User: The target is a DUF4348 domain-containing protein from Chitinophaga: MSRKRNRRVLLIFALLFYFFKSVGQQYSCCDREIKPFIEAFREAESGEMDYTDTFKKSIRLIFEKEFDDSIMVMLDDSIIYNSMIITNKPYAPRAKFIDVDYSMKKDTPYLVIKRADGKCIWFYLIPGHRVAYINYFKDPGVWMVELSNIHRQYI

The starting binder is this nanobody: QVQLQESGGGLVQPGGSLRLSCAASGDFSSVYYVGWYRQAPGHQRELVAVKSSSGPEIYTESVKGRFTISRDNARKMVYLQMNSLKPEDTAVYYCNADRGGGYYPGADDYEYWGQGTQVTVSS

In silico complex, binder last:
Amino acid sequence: MSRKRNRRVLLIFALLFYFFKSVGQQYSCCDREIKPFIEAFREAESGEMDYTDTFKKSIRLIFEKEFDDSIMVMLDDSIIYNSMIITNKPYAPRAKFIDVDYSMKKDTPYLVIKRADGKCIWFYLIPGHRVAYINYFKDPGVWMVELSNIHRQYI
Amino acid sequence: QVQLQESGGGLVQPGGSLRLSCAASGDFSSVYYVGWYRQAPGHQRELVAVKSSSGPEIYTESVKGRFTISRDNARKMVYLQMNSLKPEDTAVYYCNADRGGGYYPGADDYEYWGQGTQVTVSS
Repeated sequence: MSRKRNRRVLLIFALLFYFFKSVGQQYSCCDREIKPFIEAFREAESGEMDYTDTFKKSIRLIFEKEFDDSIMVMLDDSIIYNSMIITNKPYAPRAKFIDVDYSMKKDTPYLVIKRADGKCIWFYLIPGHRVAYINYFKDPGVWMVELSNIHRQYI
Repeated sequence: QVQLQESGGGLVQPGGSLRLSCAASGDFSSVYYVGWYRQAPGHQRELVAVKSSSGPEIYTESVKGRFTISRDNARKMVYLQMNSLKPEDTAVYYCNADRGGGYYPGADDYEYWGQGTQVTVSS
């Protein structure tokens, strides 16, 4: 048995174990085939902030308007946020920011975002895409999540 | 400021097609989300389609596979191609533009609406 074949077998098992663990724990609660859109890297324009740093293990989640929901956010299998998000009322901010530090993670982690009604989306975190724009459209009941290297202006 | 003007509505038979156009004036480059909404008599305004500047599109279930939203930045246009029209598609259709910013309550410089165009599907 060559060293090259043993390394490939170990890599395949490690990748399969990683995929099965992630899918088995998260895929069952997210039964829709909804994937985040990964925005091409771009330069920040006036009023925008550059979040590209590929070595920084943090991401800002931006829940844009139209939320009035109990939202749970999990980093891998840990709950990191579980509260109401209100962005669809005249008296409320039209965005909610949740900053996630994953500097303690050795591997590429994933996030799960779940509504109280069980609708959820999950995605792997991507170096340099350190902003997530999160929208939910109640009709048809679909997430729109965009991963970006740019923080748009929210003043 | 962005101003939006819809056109292309009208009377069409079931199974027919229409293409709605939305002409933008002003700072269209600042618009991140474009969309079409519709309102039938006695109903709430409902989403038809939304398109992000990064590319993703969302459609309400009843129009999936029949309607297509598109955006032309050079011409400052938003389109809705409507195929296989049904009587249930009869409504006033509104163009929508959203900058994706502007989170202070009461601020109105982040979202813009057109005046609407009537679509009637009847034999």

Where does it sit?

Expert: All structures and outcomes here are computed predictions, judged at the interface, rather than measurements. Numbering is sequential along each chain, not by an antibody scheme.

CDR2 and nearby framework residues cover a hydrophobic patch formed by target F37, F137, V142 and M144. CDR1 hydrogen-bonds to a polar cluster including target E64, N135, E146 and R152. CDR3 meets the target's loops around K65, Y91 to R94, and the terminal Y154 and I155.

User: What does P56G/Y103R do to the binder?

Expert: It is predicted to be beneficial, and this candidate becomes the current lead. In CDR2, P56 rests against target F37, M144 and E146, which glycine only grazes. In CDR3, R103 keeps the tyrosine's packing with target I155 but not Y154. Elsewhere, binder L47 gains a backbone hydrogen bond with target D139 and contact with V142, while binder Y32 bonds to target R152. Removing the rigid proline may let the binder settle better, though neither replacement is tested alone.

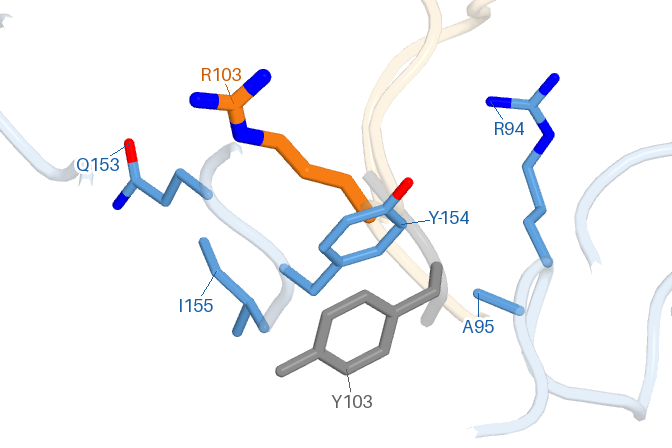
Y103R near target R94, Y154 and I155, with the old side chain gray, the new one orange and target residues blue. These views use one predicted model apiece and draw its polar contacts as dashes; only those that persist from model to model count as bonds in the text.

User: What about S54A/I58V?

Expert: This CDR2 pair is also predicted to be beneficial and is carried into the current lead. A54 adds target F37 to the serine's contact with E39, plausibly because a methyl group suits an aromatic neighbor. The shorter V58 gives up target F137 but stays against V142 and M144. Binder Y32 also gains a hydrogen bond to target E146.

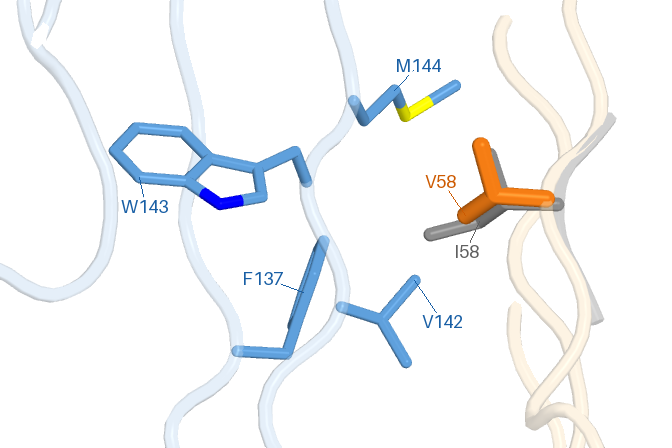
I58V beside target F137, V142, W143 and M144.

User: And Y33N/G56D?

Expert: The prediction is strongly deleterious. In CDR1, Y33 hydrogen-bonds to target E64, N135 and R152 and lies against E64 and M144, whereas asparagine hardly reaches M144. D56 meets target F37 but puts a negative charge beside E146, and binder D98 loses its salt bridge to target R94. Both lost bonds and repulsion probably contribute.

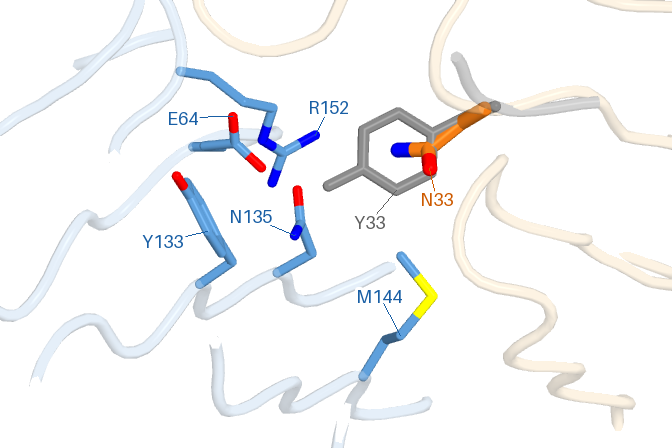
Y33N among target E64, N135, M144 and R152.

User: How does V50G/G56V fare?

Expert: It is predicted to be deleterious. V50 in CDR2 covers target F137 and M144, and glycine surrenders nearly all of that hydrophobic contact. V56 picks up target F37 and M144, but binder A54 loses F37. Bulk at 56 apparently cannot substitute for bulk at 50.

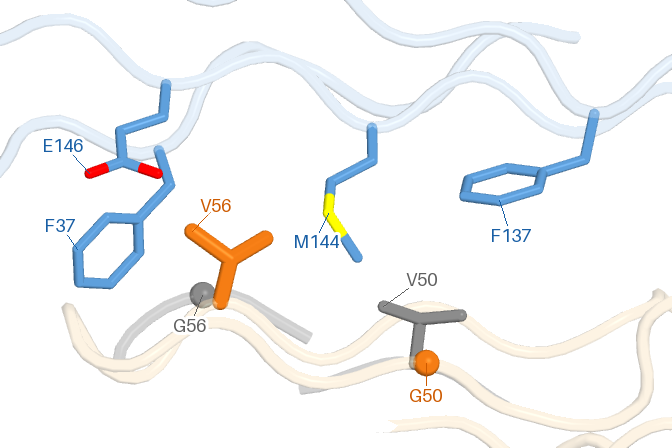
V50G/G56V with target F37, F137, M144 and E146.

User: What happens with V58N/Y110Q?

Expert: A large deleterious effect is predicted. N58 keeps target V142 and hydrogen-bonds to the W143 backbone, but loses the valine's contact with M144. In CDR3, Q110 lies against target R94 as the tyrosine does. Binder Y33 also loses its packing with target E64 and its bond to R152. A polar amide may be a poor match for the hydrophobic strand surface, although Q110 could share the blame.

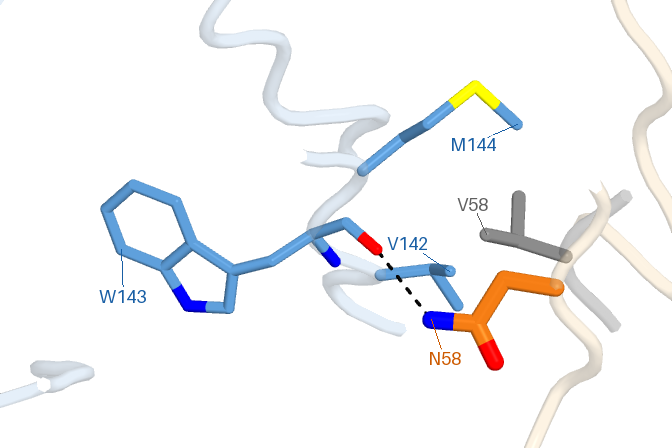
V58N next to target V142, W143 and M144.

User: Does E57R/R103V change anything?

Expert: It is predicted to be neutral, so the current lead stays. Position 57 in CDR2 only brushes target M144 with either charge. V103 loses the arginine's backbone hydrogen bond and most of its contact with target I155, suggesting that this attachment is dispensable.

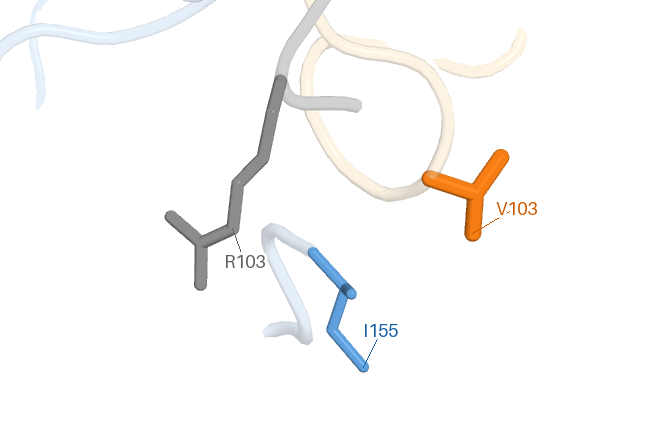
R103V near target I155, with the old binder laid onto the new pose.

User: And R103I/Y110H?

Expert: Neutral is again the prediction. I103 keeps the backbone bond with target I155 while its packing moves to F97 and Y154. H110 stays against target R94 and adds a hydrogen bond to it. These gains may be offset by lost links from binder Y32 to target E146 and from binder D98 to target R94.

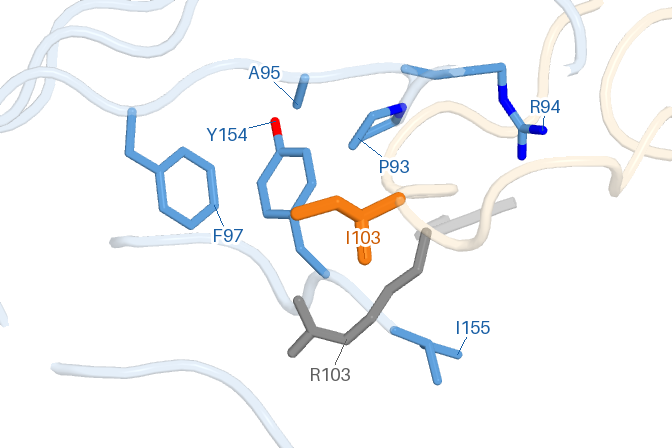
R103I with target R94, F97, Y154 and I155.

User: What does Y33V/G101L do?

Expert: This candidate is predicted to be strongly deleterious. V33 makes no lasting target contact, so the tyrosine's hydrogen bonds disappear. In CDR3, L101 leans on target E64 and K65 in place of the glycine's backbone bond to R94. Like the N33 candidate, it suggests that the polar cluster needs tyrosine's reach and hydroxyl.

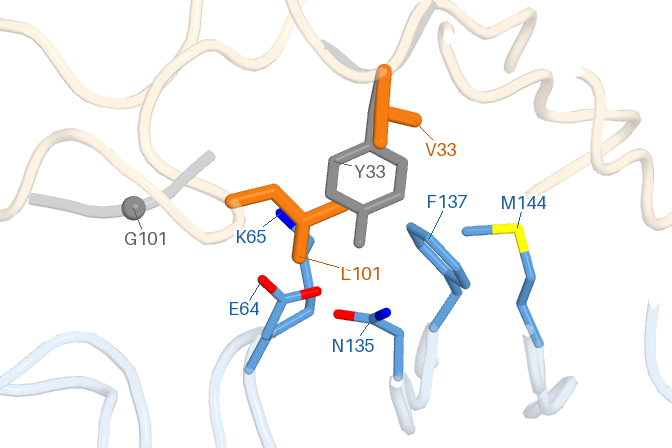
Y33V/G101L near target E64, K65, N135 and M144, with the old binder laid onto the new pose.

User: How about G55V/G56I?

Expert: The predicted effect is markedly deleterious. Both CDR2 glycines sit at the edge of contact, whereas V55 presses on target F37 and I56 on F37, M144 and E146. Meanwhile, binder L47 loses target D139 and V142, and binder A54 loses target E39. Filling this space may prop neighboring residues away from the surface.

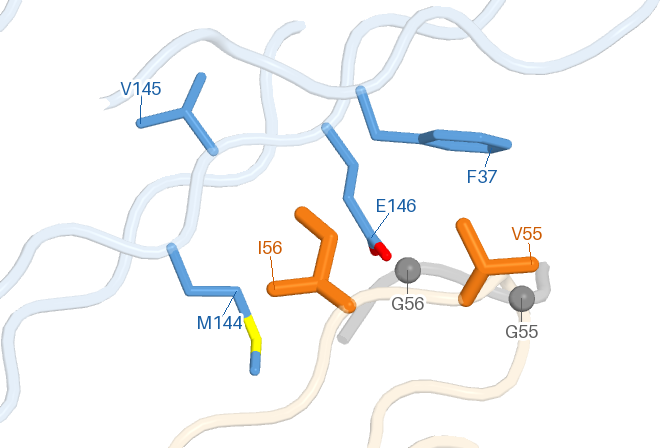
G55V/G56I beside target F37, M144 and E146.

User: What is expected of G102N/R103K?

Expert: It is predicted to be neutral. N102 forms a backbone hydrogen bond with target Q153, which glycine only skims, while K103 loses the arginine's backbone bond and close packing with target I155. CDR3 seems to trade one attachment for another.

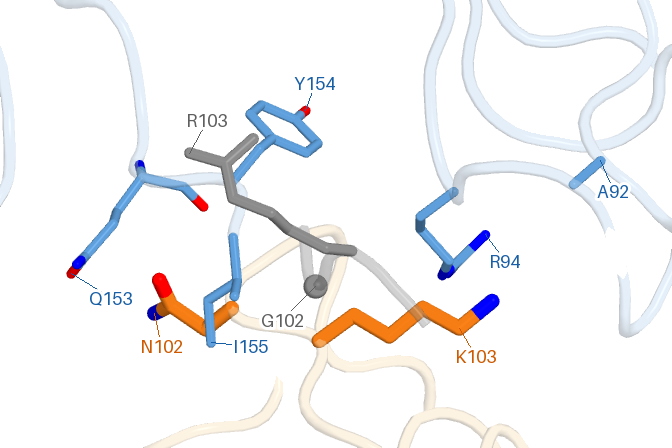
G102N/R103K near target R94, Q153, Y154 and I155.

User: And A54K/G100Y?

Expert: That pair is predicted to be deleterious. K54 keeps target E39 but loses the alanine's contact with F37 and brings a positive charge near target R42. In CDR3, where G100 makes little contact, tyrosine hydrogen-bonds to the backbones of target E64, K65 and R94 and rests on Y154. The lysine may outweigh those gains, or the loop may need glycine's flexibility.

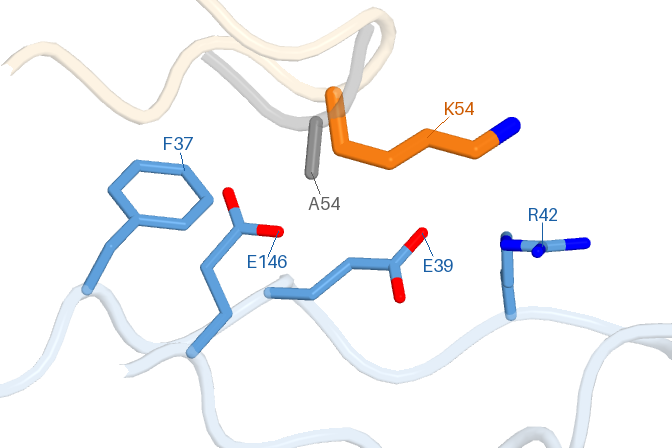
A54K among target F37, E39, R42 and E146.

User: How does S52R/Y59V compare?

Expert: It comes out as strongly deleterious in the prediction. S52 in CDR2 hydrogen-bonds to target E146. Arginine instead forms salt bridges with target E64 and E146 and contacts Y133 and M144, while V59 loses the tyrosine's faint contact with target V142. However, binder Y32, Y33 and L47 lose their bonds to target E146, R152 and D139, respectively. The long arginine may disrupt the surrounding network despite its complementary charge.

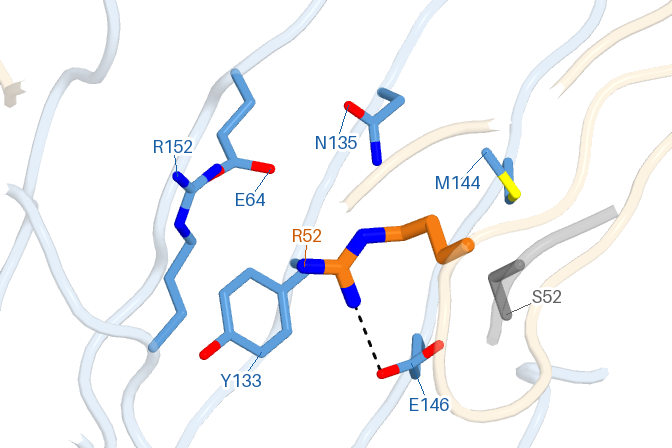
S52R with target E64, Y133, M144 and E146.

User: What about D98E/R103Y?

Expert: The net effect is predicted to be neutral. In CDR3, E98 keeps the aspartate's charge but loses its salt bridges with target K65 and R94. Y103 spreads across target P93, A95, F97, Y154 and I155 and adds a backbone bond with R94. Gain and loss may cancel, or both may matter little.

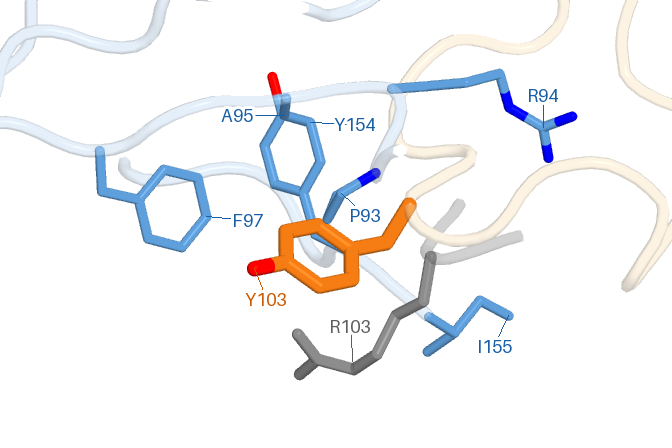
R103Y beside target P93, A95, F97, Y154 and I155.

User: And A54S/G56I?

Expert: This candidate is predicted to be deleterious. S54 keeps the alanine's contacts and adds a hydrogen bond to target E146, and I56 fills in against target F37, M144 and E146. Yet binder Y32 loses its E146 bond, and binder L47 again loses target D139 and V142, consistent with bulk at 56 disturbing the fit.

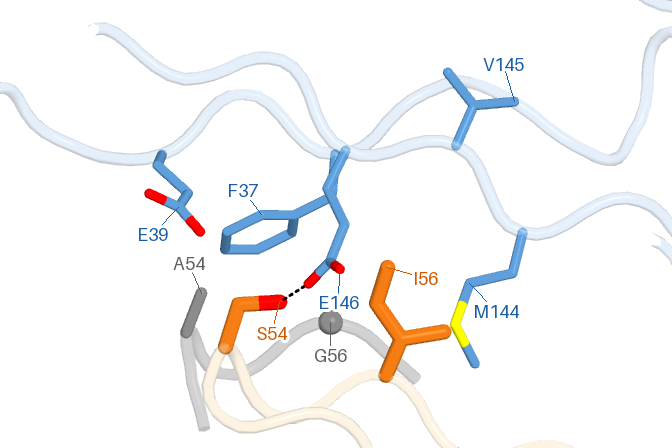
A54S/G56I near target F37, E39, M144 and E146.

User: What does G56I/G102D give?

Expert: A strongly deleterious result is predicted. I56 again presses on target F37, M144 and E146, and binder L47 loses target V142. D102, like glycine, scarcely meets target R94 or the chain's end. The contacts do not explain the size of the drop.

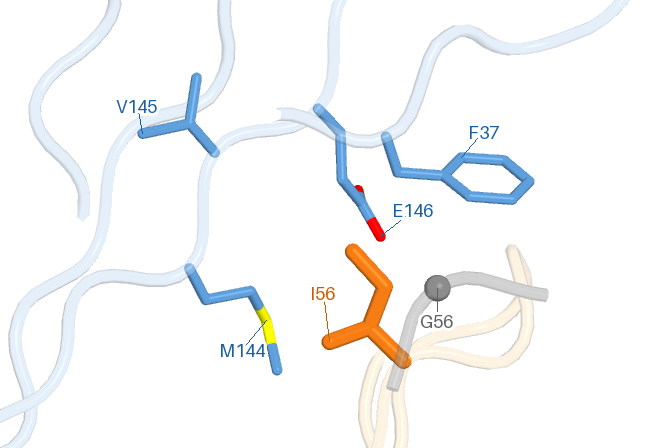
G56I with target F37, M144, V145 and E146.

User: How about Y33Q/G102E?

Expert: It is predicted to be deleterious. Of the tyrosine's interactions, Q33 retains only the hydrogen bond to target N135. E102 gains packing and a backbone bond with target I155, but binder R103 now lies close to the similarly charged target R94. Losing tyrosine is a likely cause, given the other candidates at 33.

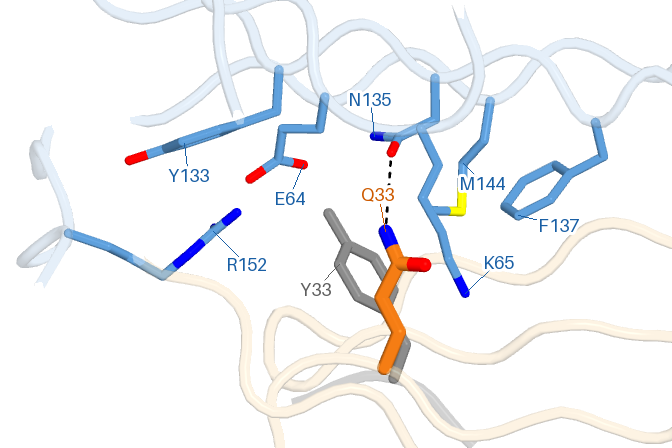
Y33Q among target E64, N135, M144 and R152.

User: And G56K/Y104W?

Expert: Here too the prediction is deleterious. K56 lies along target F37, M144 and E146 without forming a salt bridge. In CDR3, W104 reaches target P93, whereas tyrosine only brushes R94. The added contacts do not explain the decline, though it fits a preference for glycine at 56.

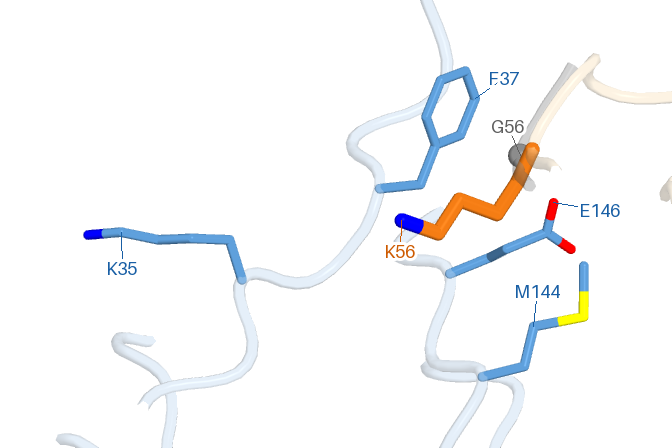
G56K beside target K35, F37, M144 and E146.

User: What happens with Y32R/A54S?

Expert: The pair is predicted to be neutral, although the pose shifts. In CDR1, R32 turns the tyrosine's hydrogen bond with target E146 into a salt bridge, but sits against the positive target R152. S54 leaves target F37 and hydrogen-bonds to E39 and R152. New binder backbone bonds to target E64, R94 and E146 may balance contacts lost by binder Y33, D98 and P105.

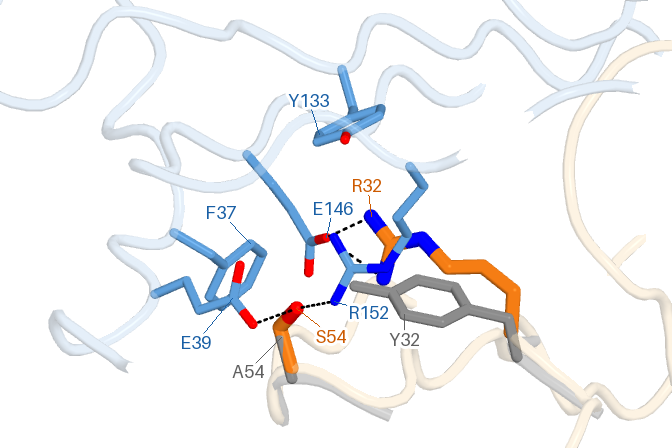
Y32R/A54S with target F37, E39, E146 and R152.

User: Which design is best overall?

Expert: The candidate carrying S54A/P56G/I58V/Y103R, a combination predicted to be strongly beneficial relative to the start: QVQLQESGGGLVQPGGSLRLSCAASGDFSSVYYVGWYRQAPGHQRELVAVKSSAGGEVYTESVKGRFTISRDNARKMVYLQMNSLKPEDTAVYYCNADRGGGRYPGADDYEYWGQGTQVTVSS

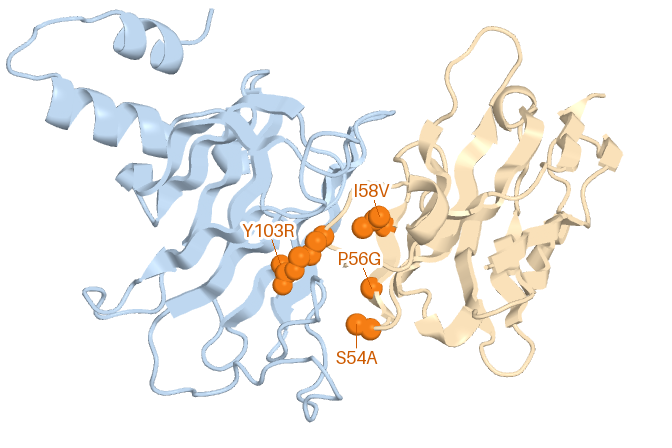
The final complex, with the target pale blue, the binder pale orange and side chains that differ from the start as orange spheres.

User: What does this target want from a binder?

Expert: Because replacements come in pairs, preferences at single positions are inferences. The predictions favor tyrosine at binder position 33, reaching target E64, N135 and R152, supported by Y32 and a small S52 hydrogen-bonding to target E146. Over the hydrophobic patch they favor the binder's nonpolar L47, V50, A54 and V58, with glycine at 56 and perhaps 55.

In CDR3, binder D98 and E111 pair with target K65, and D98 also with R94, while binder P105 and Y110 rest on the target's K89 to R94 loop. Position 103 appears tolerant of basic, aliphatic and aromatic side chains.

The predictions disfavor shortening binder residue 33, enlarging 56, removing nonpolar side chains at 50 or 58, and placing long positive ones at 52 or 54. Overall, they favor a compact CDR2 that preserves its neighbors' interactions over a bulkier one that adds contacts of its own.